Q: The target is the NIF system FeS cluster assembly NifU N-terminal domain-containing protein from Alphaproteobacteria.

Target sequence: MTDLSIYHEKILNLASFNKESNEIIDFHSSCELKNPMCGDQVNVKIFVDQGLIKNISAKVRGCALCEASAGLVVKIFKDKHVPIINFLNEFRHWLNDENSEITSYMPNELEVFLPIKTIKNRHTCVIMPFEAIIKTLDELKMLK

Starting minibinder: RLRELWEEFLRASEDRQHRIIEEFFREWERMVRRGEEPSDEDWLLISMMDLAQIDVVEALKQR

Folding the sequences together gives this model.
Amino acid sequence: MTDLSIYHEKILNLASFNKESNEIIDFHSSCELKNPMCGDQVNVKIFVDQGLIKNISAKVRGCALCEASAGLVVKIFKDKHVPIINFLNEFRHWLNDENSEITSYMPNELEVFLPIKTIKNRHTCVIMPFEAIIKTLDELKMLK
Amino acid sequence: RLRELWEEFLRASEDRQHRIIEEFFREWERMVRRGEEPSDEDWLLISMMDLAQIDVVEALKQR
């Protein structure tokens, strides 16, 4: 018996959640990123109000890992204050260091990607939806 | 082609599985370099292999 079945279930549930979500129509900023090495693609759109991300979509054409990551972006950032000057760098560091722990600046939900730390070829597709939202926030000058 | 590698992975011994995973992802990279868009079936196979790779890597840690 393995703890890994729990990670499989969480990844697939996030992917299913995101596949079933609708792309938002009213938005202030969008970013489309495509991984030229593997073909995964995400389009993030956000609607902000008074410093909150009031609505967000992250539509994916790609693998379940990319879809699950996009689903986390939606769940982590919807109805939240815009965080996190160093969030993306912290996430990259966490993925690249097998011994690192999630810091207080990172949502605990990122733990779903713990098994991905050792699968280096898949880091880019897991990170890409988070890169996309950071770029939308940067466009709106909301990164501080 | 990805389907054939996936079916071979399912039949393979633990030692061979590692090599098949490498060939699977190399074939996928070749498809993208040729400008081919993965089909819906291809993305499903890629997703299943991603999850299988997690299991294989964990088994290697336990050796």

A: All structures and binding outcomes here are computational predictions, and none has been measured.

Q: The first variant changes the binder from D to Y at position 50 and V to F at position 57. What happens?

A: Both sit in helix 3. D50 lies against target L65 and forms a salt bridge with target R122, while V57 grazes target T118 and I119. Computed binding goes down sharply, so the starting design remains the incumbent, the best so far. No reliable bound arrangement emerges. Losing the salt bridge and adding bulk could both hurt, but their effects cannot be separated.

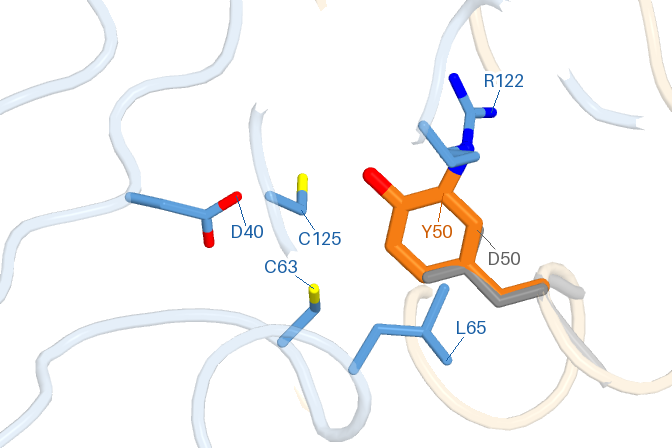
D to Y at position 50, with the old side chain gray, the new one orange, and target residues including L65 and R122 blue. Each close-up shows one of several predicted models, with close polar atoms joined by dashes; some don't hold up in repeat predictions, and the text doesn't count them.

Q: What about E to W at position 29 with E to Y at position 58?

A: E29, in helix 2, only brushes target M37, and E58, in helix 3, rests on target L4. The variant is predicted to bind about as well as the incumbent, and neither mutation is kept. W29 settles against target M37, and Y58 reaches target L4, P115 and T118, so broader contact alone need not bring a gain.

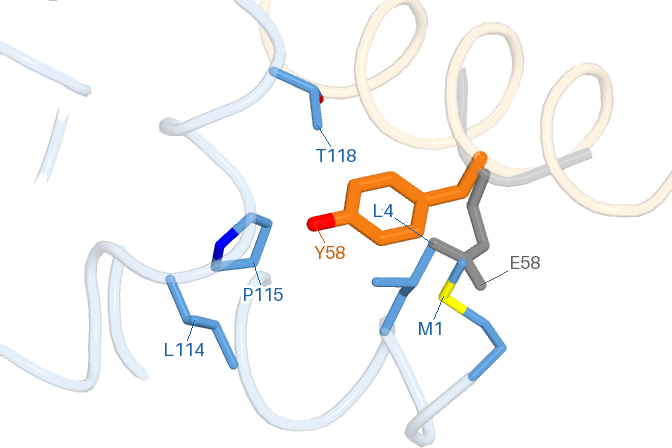
E to Y at position 58, with target L4, P115 and T118.

Q: And L to F at position 51?

A: In helix 3, L51 lies against target H8 and L12, and its backbone hydrogen-bonds to that histidine. Computed binding holds steady, and leucine stays. F51 touches the same residues plus target I11, without the hydrogen bond. The patch seems to accept a ring without rewarding it.

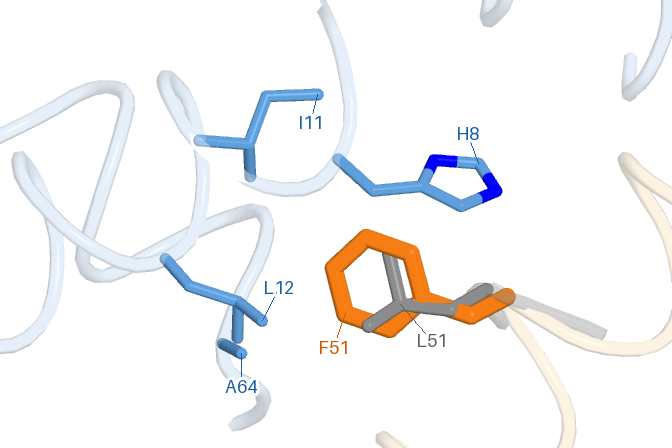
L to F at position 51, with target H8, I11, L12 and A64.

Q: How does E to L at position 14 fare with P to L at position 38?

A: E14, in helix 2, has no lasting target contact, while the backbone of loop residue P38 hydrogen-bonds to target R61. Computed binding goes up, and both mutations enter the incumbent. L14 still makes no steady contact and L38 keeps the same bond, so the contacts do not explain the gain, and neither mutation can take sole credit.

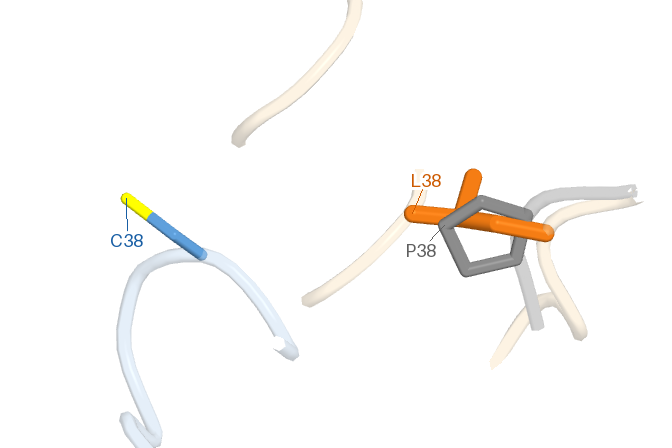
P to L at binder position 38, with target C38.

Q: What comes of E to K at position 29 and V to K at position 32?

A: E29 skims target M37, and its helix 2 neighbor V32 nestles against target M37, C38 and G39. This variant is predicted to bind far worse and is dropped. It has no dependable placement on the target. A long, charged lysine plausibly fits badly where valine covers a largely nonpolar loop, though either mutation could be responsible.

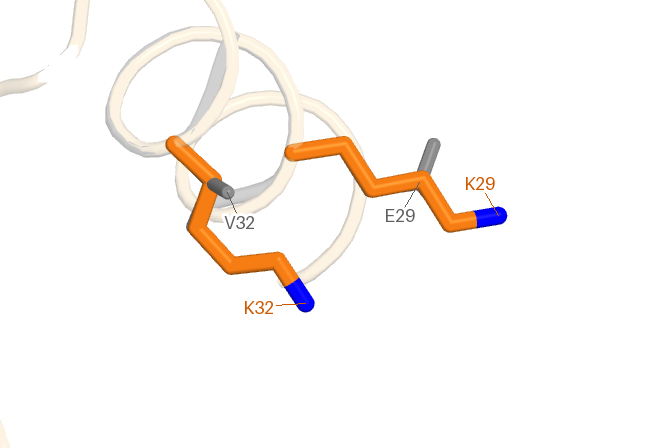
V to K at position 32 and E to K at position 29, with the old binder laid onto the new pose and no target residue close enough to draw.

Q: What does E to Y at position 29 do?

A: It replaces the glutamate that just reaches target M37. The variant is predicted to bind better and becomes the incumbent. Y29 lies against target M37 and C38, whose sulfur-containing side chains can suit an aromatic ring. Tryptophan here gives no gain in its paired variant, so tyrosine's particular size or hydroxyl may matter.

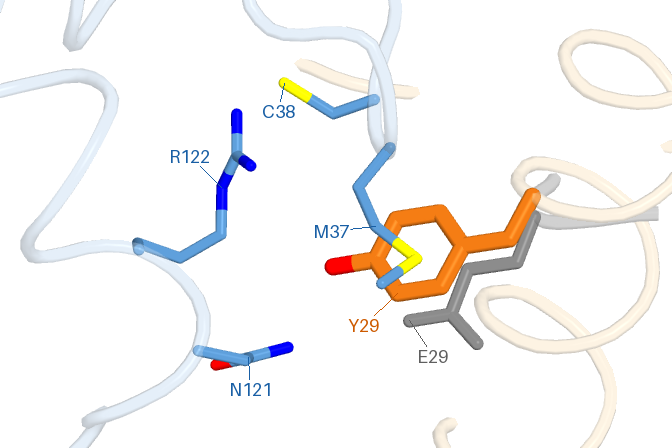
E to Y at position 29, with target M37, C38, N121 and R122.

Q: And S to D at position 13?

A: S13 is a loop residue with no persistent target contact. Computed binding is essentially unchanged, so serine stays. Aspartate does not engage the target either, which probably explains why the added charge matters little.

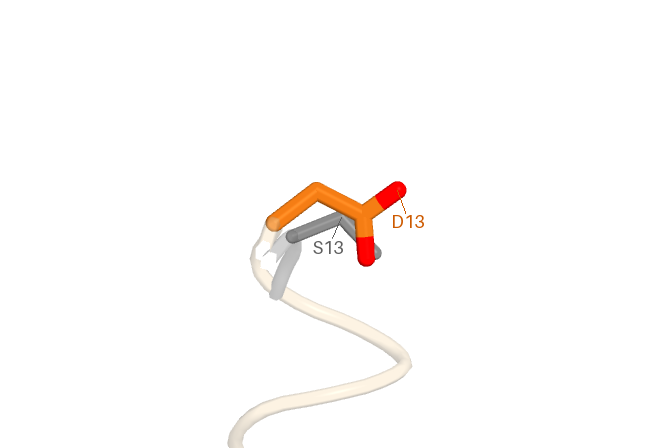
S to D at position 13, with no target residue close enough to draw.

Q: How about Q to W at position 53?

A: Q53, in helix 3, leans on target I119. Computed binding stays level, and the incumbent stands. W53 spreads across target I119, N121 and R122. Binder V57 gains contact with target T118, but binder F25 loses contact with target R122, so the changes may offset each other.

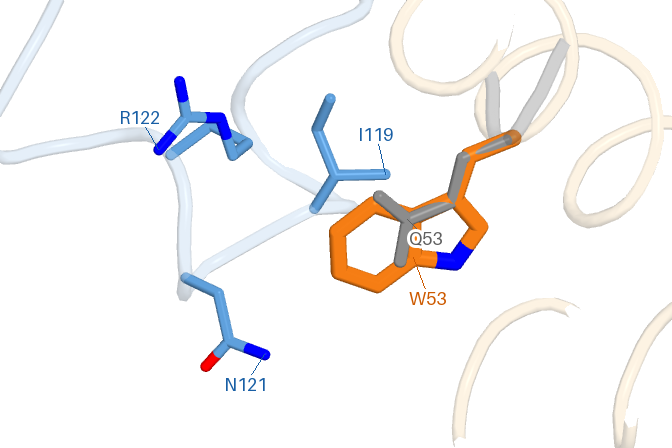
Q to W at position 53, with target I119, N121 and R122.

Q: What happens with L to D at position 51?

A: This removes the leucine beside target H8 and L12. Computed binding goes down steeply, and the mutation is discarded. The prediction yields no trustworthy complex. Since phenylalanine is tolerated, a likely cause is the cost of stripping water from a short, charged side chain next to the nonpolar target L12.

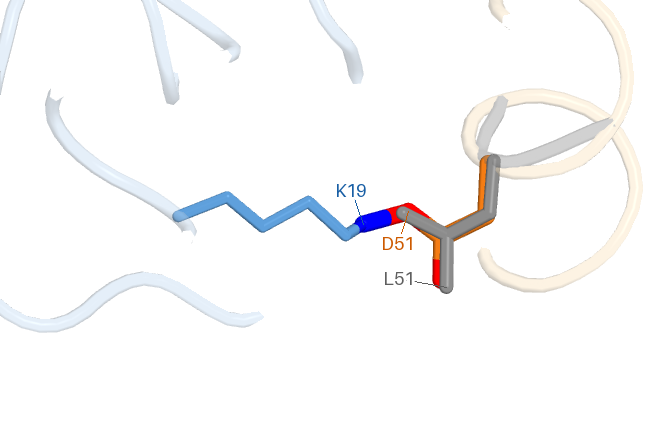
L to D at position 51, with the old binder laid onto the new pose and target K19 drawn.

Q: What about W to Q at position 28?

A: W28, in helix 2, presses against target C38 and R122 and hydrogen-bonds to the cysteine's backbone. Computed binding goes up, and Q28 joins the incumbent. Glutamine preserves the backbone bond and adds a hydrogen bond to target R122. Nearby, target N121 gains a hydrogen bond with binder Q53 and loses contact with binder F25. An amide can both donate and accept hydrogen bonds, which may suit this polar spot better than tryptophan's bulky ring.

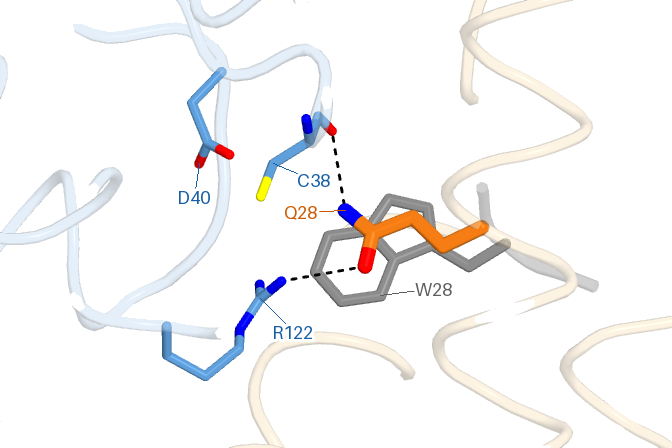
W to Q at position 28, with target C38, D40 and R122.

Q: And S to T at position 39?

A: Loop residue S39 makes only glancing contact with target R61. The variant is predicted to bind much the same and is not kept. Threonine is just as marginal, so its extra methyl group apparently finds little to do.

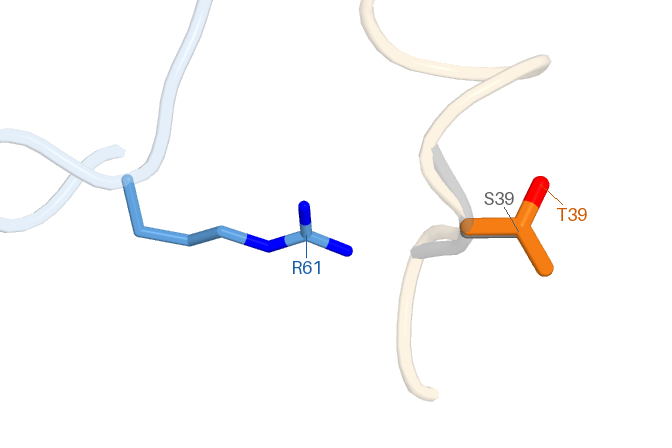
S to T at position 39, with target R61.

Q: How does S to M at position 47 fare?

A: S47, in helix 3, sits against target A64 and hydrogen-bonds to its backbone. The variant is predicted to bind much worse, so serine remains. M47 touches target L12 and A64 but lacks the hydrogen bond. Binder W43 loses contact with target D40, and binder D50 its packing against target R122, although binder Q28, Y29 and L51 gain interactions. The site probably needs a small polar group, with methionine unsettling its neighbors.

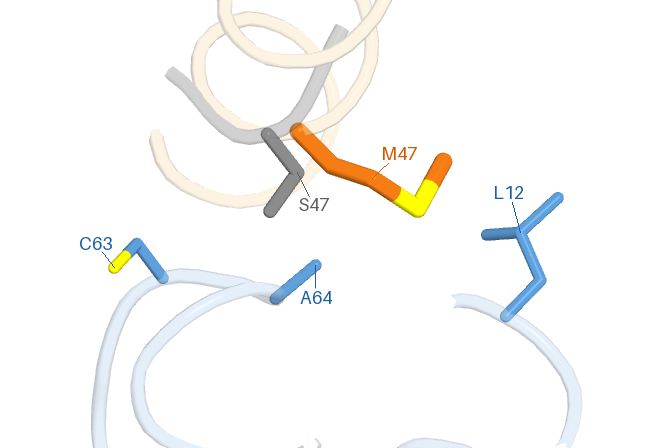
S to M at position 47, with target L12, C63 and A64.

Q: What does Q to Y at position 53 do?

A: Q53 now touches target I119 and hydrogen-bonds to target N121. Computed binding hardly moves, and glutamine stays. Y53 keeps the packing but not the bond, while binder Q28 and V57 gain contact with target C38 and T118 respectively. Like tryptophan, tyrosine seems to offer an even trade here.

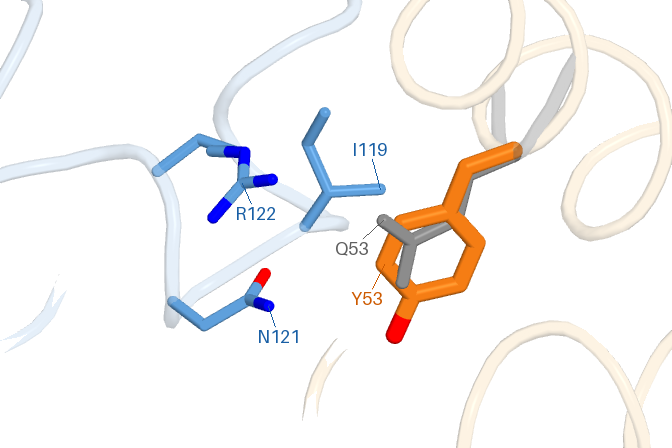
Q to Y at position 53, with target I119, N121 and R122.

Q: And F to A at position 25?

A: F25, in helix 2, rests against target R122. There is no real change in computed binding, and the incumbent is retained. A25 merely grazes target N121. Binder Y29, V32 and Q53 lose some interactions while Q28 and L51 gain others, suggesting that the interface can adjust to the missing ring.

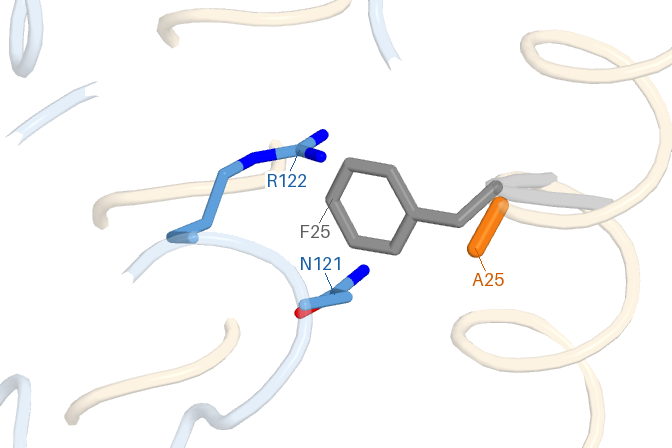
F to A at position 25, with target N121 and R122.

Q: What comes of D to F at position 40?

A: Binder D40, in helix 3, forms a salt bridge with target R61. Computed binding goes down, so aspartate is kept. F40 finds no stable contact, and binder W43, Y29 and V32 lose their packing against target R61, C38 and M37 respectively, though binder Q28 gains some against the cysteine. The charge pair probably helps seat this side of the binder.

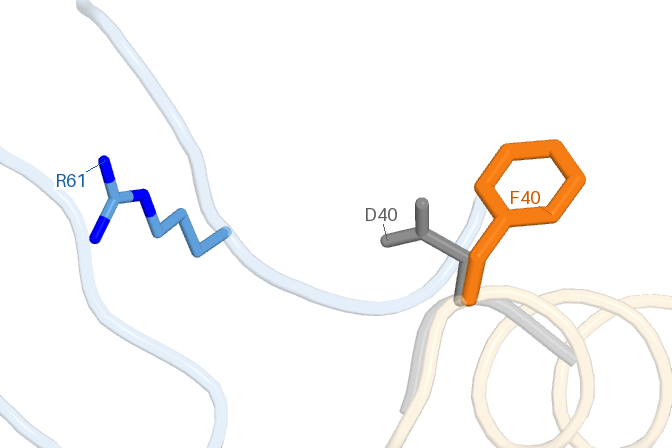
D to F at binder position 40, with target R61.

Q: How about L to Q at position 51?

A: In the incumbent, L51 contacts target H8 and L12. The variant is predicted to bind about equally well, and leucine stays. Q51 gives up target L12 but still touches target H8 and hydrogen-bonds to it. Polarity itself thus seems acceptable, pointing to charge or short reach as aspartate's problem.

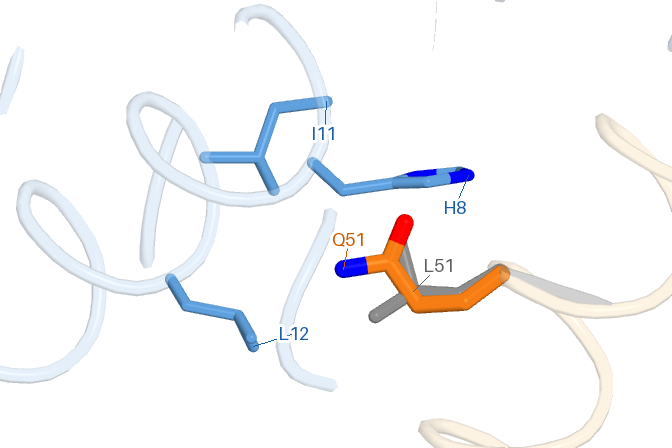
L to Q at position 51, with target H8, I11 and L12.

Q: And K to R at position 61?

A: Binder K61, in helix 3, makes a salt bridge with target E98. Computed binding is about the same, so the mutation is not carried forward. Arginine makes the same bridge, suggesting that either positive side chain serves.

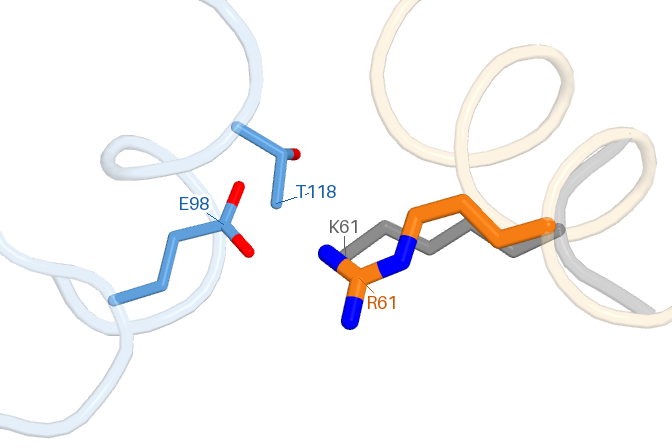
K to R at binder position 61, with target E98 and T118.

Q: What happens with W to E at position 43 and V to H at position 57?

A: W43, in helix 3, covers target G39, D40, R61, G62 and C63, while V57 lightly brushes target T118 and I119. Computed binding goes down a long way, and the incumbent stands. E43 forms a salt bridge with target R61 but covers only that residue and G62. H57 rests on target I119, and binder Q53 loses its bond to target N121. Losing tryptophan's broad face is a plausible cause, though neither mutation is tested alone.

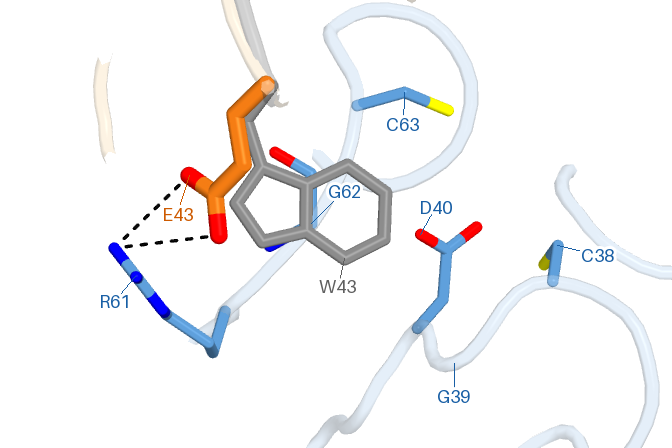
W to E at position 43, with target G39, D40, R61, G62 and C63.

Q: Which design is best overall?

A: It is the incumbent carrying E to L at position 14, W to Q at position 28, E to Y at position 29 and P to L at position 38. It is predicted to bind far better than the start, with a confidently modelled interface.

Final sequence: RLRELWEEFLRASLDRQHRIIEEFFREQYRMVRRGEELSDEDWLLISMMDLAQIDVVEALKQR

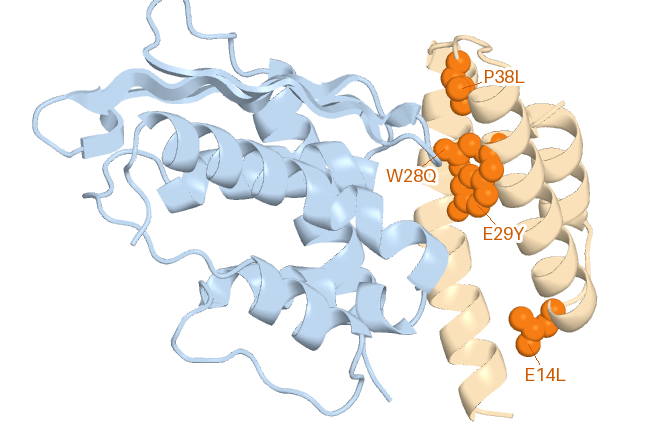
The whole final complex, with the target pale blue, the binder pale orange and side chains that differ from the start as orange spheres.

Q: What does this target want from a binder?

A: On binder helix 2, the predictions favor an amide at position 28, hydrogen-bonding to target C38 and R122, and tyrosine at 29, which covers target M37 and C38 and also hydrogen-bonds to target N121 in the final model. Leucines at binder positions 14 and 38 are favored as a pair, for unclear reasons. On helix 3, the predictions favor an acid at 40 facing target R61 and a small hydrogen-bonding residue at 47 against target A64.

Paired mutations suggest, less firmly, keeping the binder's compact nonpolar V32, broad aromatic W43 and acidic D50, the partner of target R122. Binder I54 fills a largely hydrophobic patch including target L4, P115, I116 and I119, and binder D55 hydrogen-bonds to target H8, but neither is varied.

The predictions disfavor methionine at binder position 47, aspartate at 51 and phenylalanine at 40. Positions 13, 25, 39, 53 and 61 tolerate the mutations tried, and larger rings at 51 or 53 bring no computed gain.